Fitting a helical minibinder to N-acetylglutamate synthase

A sheet that displays greasy side chains among acids and bases poses a double problem: a binder must cover the nonpolar surface without stranding the charges beside it. Such was the site on N-acetylglutamate synthase from Robiginitomaculaceae, which an 81-residue minibinder faced with two helices.

The target, possibly one domain of the enzyme: MKLSLDNRVFIPVENSDNGVVSSKTRFHFWQQGIVFYADYFGGDVREGHIIGQFNDNGHGEMLYHCLTTDRDLKAGKATAKFSENQDGRLVMDLDWQWISGDESQGVSRYEEITDQELMKCPVP

The starting binder: MKKKTPEEKFEEKRRYILEEQEVVYRGLPFSIRKALKEGAEKGLSPSEVLKKIEALIREYVKLNKELNKAMKELEEEEKKQ

Predicted complex (target, then binder):
């Protein structure tokens, strides 16, 4: 599958209790070849970064880290599965595990937002 | 005189730890970018580069944990005075 994350923005819509992101967290992606990147911030995330790649079955494998507003450096890894919702927007389902802290696992779901929707959202 | 008060000594140590935390945090994106550049120069696959980056992330998380422990110990010493 030839999916591109370039210039796409995601927001979290479902997250496990042990995650740090909130509905205020925004994920801005870009991509070069099979390697993709993101910056994320908002809520308790002061500054976050992602680097990953698409594998042969079209899933993403990624490493994420962030500095929280409490100056804690958190990091983890995840596998991402992509689909489309009924509105034709990309949906990203993560199966993640912390590298930091208790190394617990979780799941989360993100949905793509449009430039129009992004402009309506409050920024910090 | 050059004698520092207990509060001045505490704040000096606290500032040092905070500065080290910032170096660790800012150093990680820099180290990742360097690993990407070096991987490209050596012809490493994306998977090989990601394994190197994971190792870097684990090192920086460990450093951050050590600094957080140092801050906690400093705060506990302050309470004993």

All structures were modelled, and every verdict on binding was a prediction drawn from them, not a measurement. Each candidate was made from the best design so far, called the template, and compared with it. Edits, always to the binder, were carried forward only where stated.

The first candidate, I53V, shortened an isoleucine in helix 2 that rested against target Ile51 and Leu63. The predicted effect on binding was essentially none. Valine kept Leu63 but let go of Ile51, suggesting that this contact was dispensable.

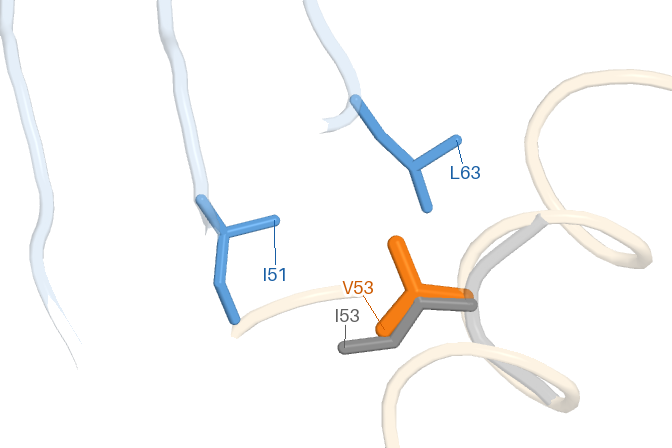
I53V beside target Ile51 and Leu63, with the old side chain gray, the new one orange and target residues blue. These views use one predicted model apiece and draw its polar contacts as dashes; a bond that most other predictions lack is treated as absent in the text.

Q21Y and Y60W enlarged a residue on each helix, where Gln21 had grazed target Arg71 and Tyr60 target Leu73. What the pair did to predicted binding was reduce it sharply. Both new rings met Leu73, and the tryptophan also reached target His65 and Ala75, but binder Ser47 and Asn68 lost hydrogen bonds. The added bulk may have unseated the helices, though neither edit could be blamed alone.

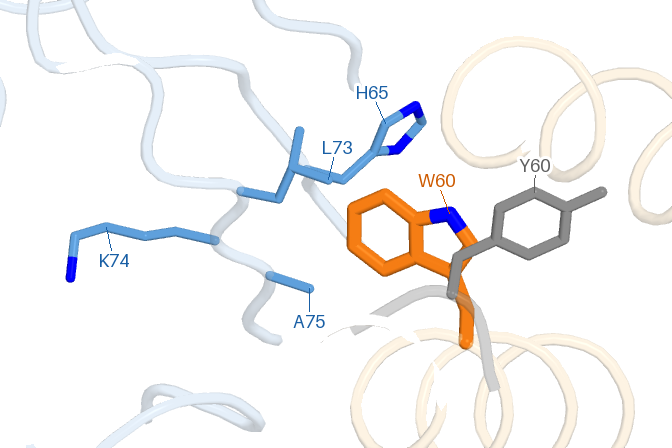
Y60W with target His65, Leu73, Lys74 and Ala75.

L50F put a ring in place of the leucine lying across target Ile51, Gly52 and Gln53. With this edit, recognition was predicted to continue much as before. Phenylalanine covered the same stretch of strand, which apparently had room for a larger nonpolar group.

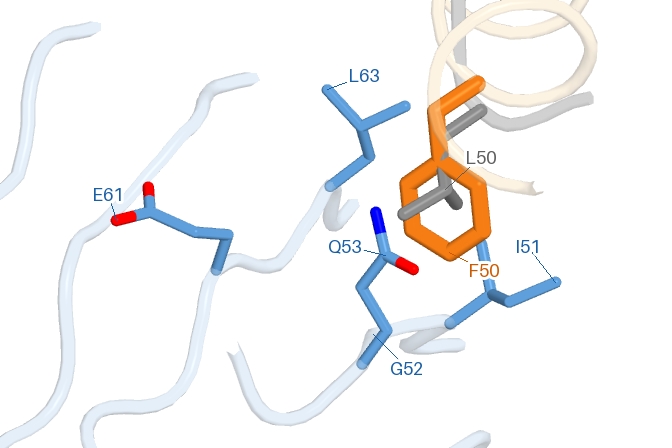
L50F with target Ile51, Gly52, Gln53 and Leu63.

Q21K gave a positive charge to the helix 1 position that brushed target Arg71. Predicted binding moved upward, and the candidate became the template. Lysine formed a hydrogen bond to the Arg71 backbone, a plausible source of the gain. Binder Asn64 also switched its hydrogen bond from target Leu73 to Asp72, while target Arg46 lost both a salt bridge to binder Glu22 and an unfavorable approach by binder Arg26.

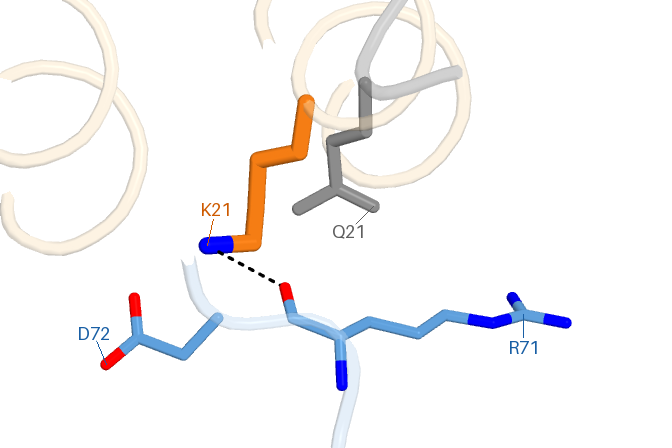
Q21K with target Arg71 and Asp72.

K21P replaced that hydrogen-bonding lysine, while P29K replaced a proline at the fringe of target His65. Together they did essentially nothing to modelled binding. Pro21 merely leaned on target Arg71, but Lys29 lay against target His49 and made a salt bridge with Glu47. A loss at one position may have cancelled a gain at the other.

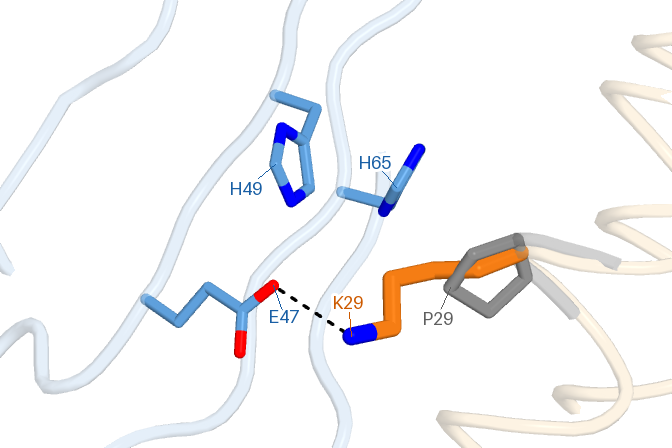
P29K with target Glu47, His49 and His65.

S47A and E54Q altered two polar residues of helix 2. Ser47 had hydrogen-bonded to target Gln53, and Glu54 had touched target Leu63 while pairing with Lys77. Recognition was expected to remain about the same. Both polar links disappeared, although glutamine kept the Leu63 contact. Either these links were worth little, or new contacts along helix 1 compensated.

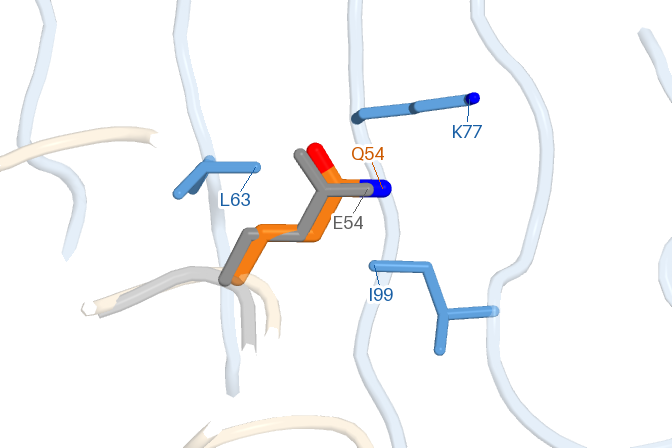
E54Q with target Leu63, Lys77 and Ile99.

E54V and R58M exchanged charges for nonpolar groups, replacing the same glutamate and an arginine that lay on target Ile99, near the like charge of Lys77. Predicted binding fell steeply. The binder could not be placed reliably, so no contacts were available to explain the fall. Valine, branched close to the backbone, may have suited the helix poorly.

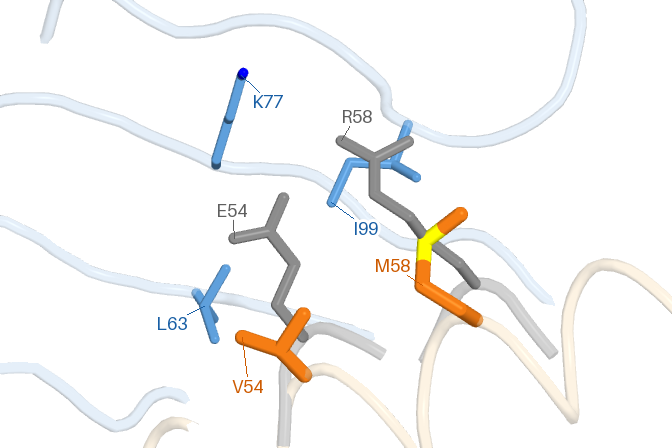
R58M and E54V with target Leu63, Lys77 and Ile99.

Y25R replaced a helix 1 tyrosine that covered target Leu67 and Leu73 and hydrogen-bonded to the Glu47 backbone. The edit did little to computed binding. Arginine kept Leu67 and formed a salt bridge with Glu47, which probably offset the ring's lost interactions.

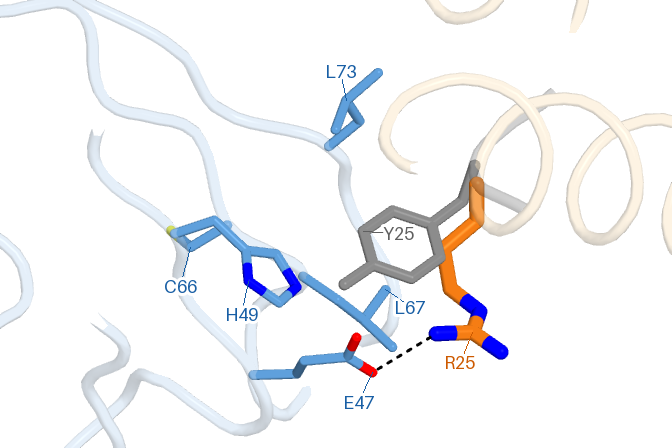
Y25R with target Glu47, Leu67 and Leu73.

L50V shortened the leucine over target residues 51 to 53, and E54K reversed the charge facing target Lys77. With both edits, recognition was predicted to deteriorate severely. No trustworthy arrangement of the complex emerged. Charge repulsion and thinner coverage of the strand were both plausible causes, but could not be separated.

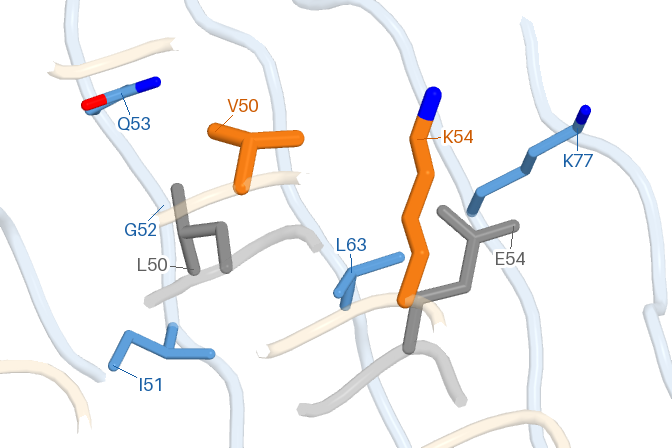
L50V and E54K with target Ile51, Gly52, Gln53, Leu63 and Lys77.

P46L and I57L placed leucines in helix 2, where Pro46 had met target Ile34 and Val35, and Ile57 target Leu63. Predicted binding stayed roughly level. Leu46 traded Ile34 for target Gln53, and Leu57 spread onto target His65, Ala75 and Ile99, while binder Leu50 left target Gly52. Broader contact did not necessarily mean a better fit.

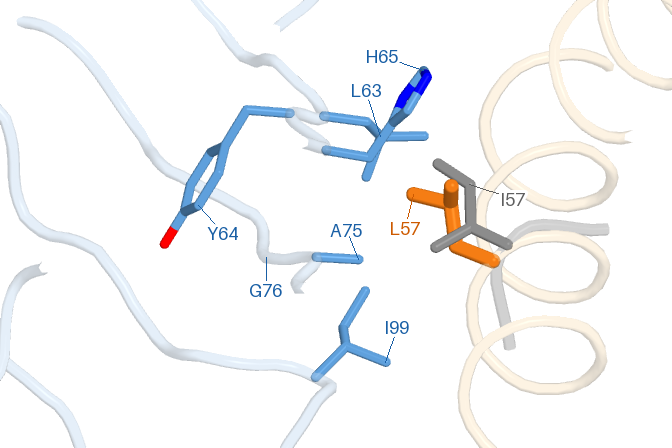
I57L with target Leu63, His65, Ala75 and Ile99.

R58S cut back the arginine beside target Ile99 and Lys77. What it did to expected binding was almost nothing. Serine removed the repulsion but scarcely reached Ile99, and the two effects may have balanced.

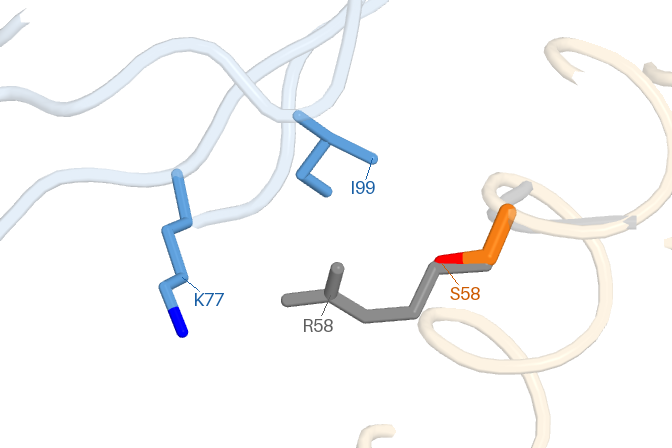
R58S with target Lys77 and Ile99.

I53V and E54I changed neighbors that both touched target Leu63, with Ile53 also reaching target Ile51 and Glu54 target Lys77. Recognition was predicted to suffer greatly, and the model offered no dependable placement. Since I53V alone had been tolerated in the starting design, suspicion fell on E54I. Glutamine had served at position 54 without a charge, so the likelier fault was isoleucine's branched, nonpolar side chain.

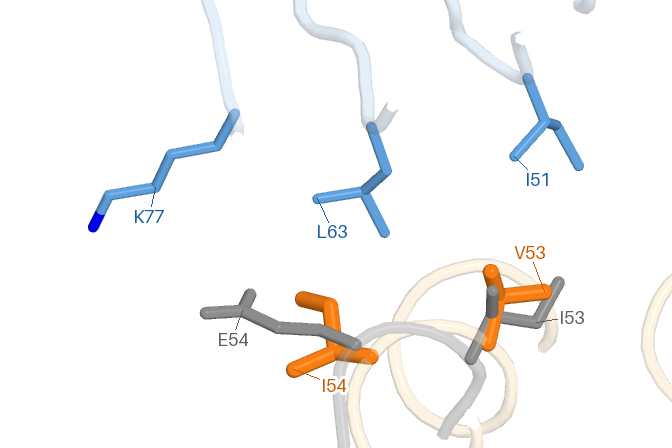
I53V and E54I with target Ile51, Leu63 and Lys77.

L50P substituted proline for the leucine spanning target Ile51 to Gln53. Modelled binding went far downward. Proline only skimmed target Gln53 and Leu63, and nearby binder Pro46 and Ser47 lost their contacts with target Val35 and Gln53. Lacking both leucine's reach and a backbone amide hydrogen, it probably uncovered the strand and distorted the helix.

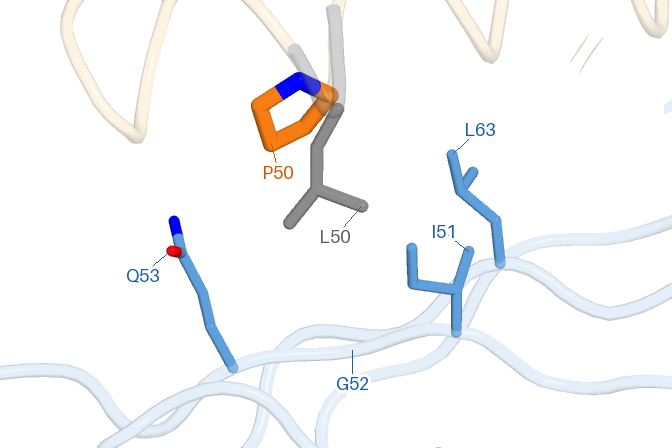
L50P with target Ile51, Gly52, Gln53 and Leu63.

E19N altered a residue with no lasting target contact, and K21D put an acid in place of the lysine bonded to the backbone of target Arg71. The pair reduced predicted binding. Asp21 hardly reached Arg71, and binder Asn64 lost its hydrogen bond to target Asp72. K21D seemed the likelier cause, because aspartate could not donate lysine's hydrogen bond, but it was not tested alone.

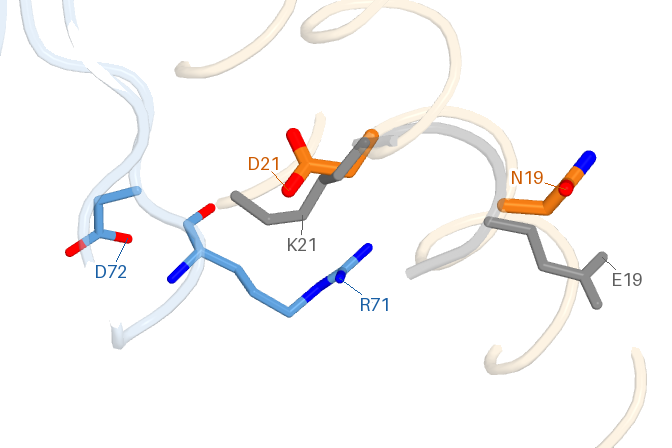
K21D and E19N with target Arg71 and Asp72.

R15E reversed a helix 1 charge that had no steady partner on the target, and L36V trimmed a leucine resting on target Ile51. Recognition was predicted to improve, and both edits entered the template. Glu15 only approached target Arg71, and Val36 made glancing contact with target Tyr37 and Ile51, so the contacts explained little. Longer-range attraction between Glu15 and Arg71 was one possibility.

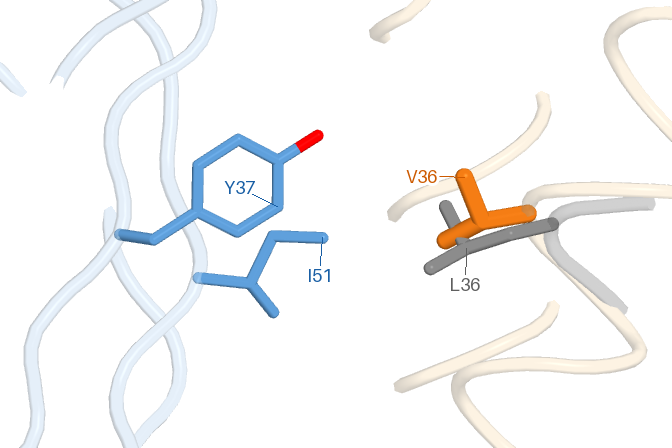
L36V with target Tyr37 and Ile51.

Y25H and L28T made two helix 1 residues smaller and more polar. Tyr25 now spanned target Glu47, Cys66, Leu67 and Leu73, and Leu28 touched target His65 and Leu73. Expected binding moved downward. Histidine kept only the two leucines, losing the hydrogen bond to the Glu47 backbone, and threonine kept only His65. Poorer coverage of this patch, through either edit or both, was the likely cost.

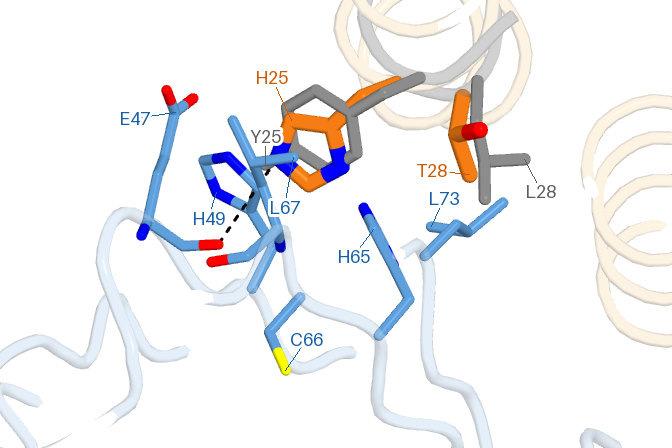
Y25H and L28T with target Glu47, His65, Cys66, Leu67 and Leu73.

Y60I removed a helix 2 ring that lightly touched target Leu73. Its effect was to weaken predicted binding. Isoleucine touched Leu73 just as lightly, leaving the decline unexplained by contacts, although the ring may have helped to support the binder's own fold.

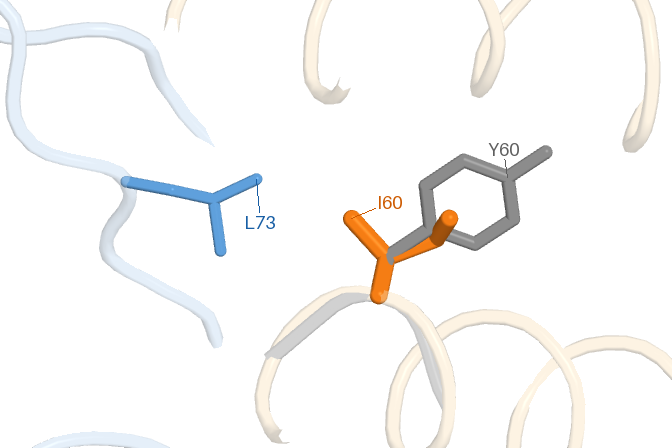
Y60I with target Leu73.

L28T and L50Q made two leucines polar, one over target His65 and Leu73, the other over target Ile51 to Gln53. Recognition was expected to deteriorate. Thr28 lost Leu73, Gln50 largely withdrew from its strand, and binder Lys21 and Ser47 lost hydrogen bonds. The result suggested a need for nonpolar cover without showing which leucine mattered more.

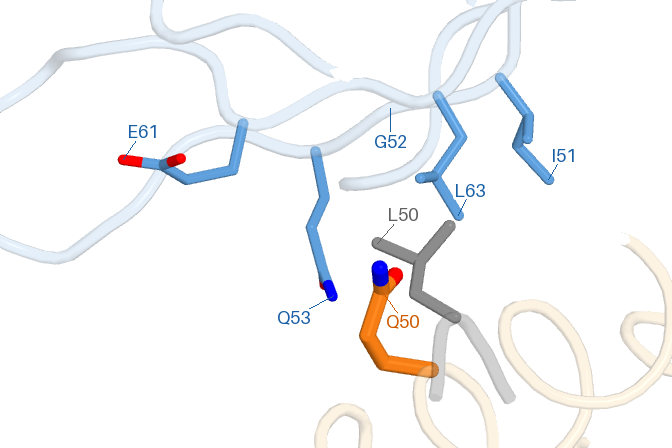
L50Q with target Ile51, Gly52, Gln53 and Leu63.

R26Y replaced an arginine close to the like charge of target Arg46, and P29K a proline now resting on target His49. Predicted binding rose, and both edits were kept. Tyr26 lay against target Glu47 and hydrogen-bonded to it, while Lys29 supplied a salt bridge to the same acid. Exchanging a repulsion for two attractions probably outweighed the losses elsewhere, which included the salt bridge from binder Glu54 to target Lys77.

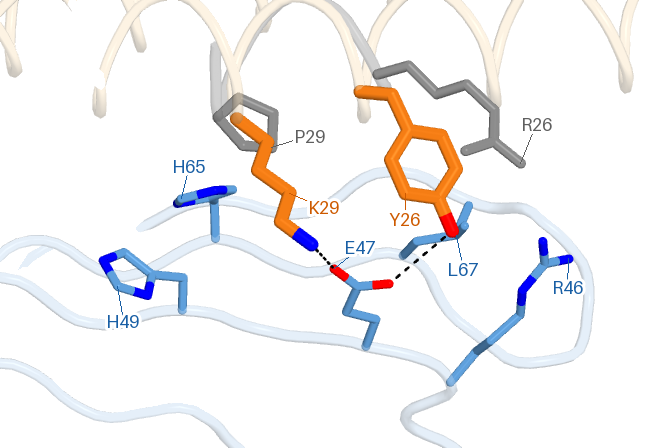
R26Y and P29K with target Arg46, Glu47 and His49.

This candidate was the best overall, with predicted binding far better than that of the starting design. It carried R15E, Q21K, R26Y, P29K and L36V.

The final binder: MKKKTPEEKFEEKREYILEEKEVVYYGLKFSIRKAVKEGAEKGLSPSEVLKKIEALIREYVKLNKELNKAMKELEEEEKKQ

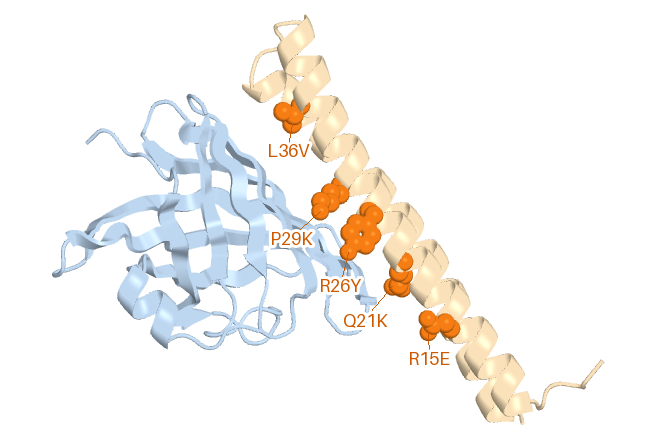
The final complex, with the target pale blue, the binder pale orange and side chains that differ from the start as orange spheres.

On helix 1, the predictions favored side chains that answered the target's charges: acids at 15 and 22 facing target Arg71, lysine at 21, which ended in a salt bridge with target Asp72, and tyrosine at 26 together with lysine at 29 around target Glu47. Between these charged sites, binder Tyr25, Leu28 and Tyr60 covered the patch around target His65 and Leu73, and both tyrosines finally hydrogen-bonded to the target backbone. Arginine was an acceptable substitute at 25.

On helix 2, the predictions favored leucine or phenylalanine at 50, aliphatic residues at 53 and 57 against target Leu63, and glutamate or glutamine at 54, while serine sufficed at 58. They disfavored proline at 50 and isoleucine at 60. Less certainly, because the edits came in pairs, they argued against branched nonpolar or positive residues at 54, an acid at 21, enlarged rings at both 21 and 60, and smaller or more polar replacements for the leucines at 28 and 50.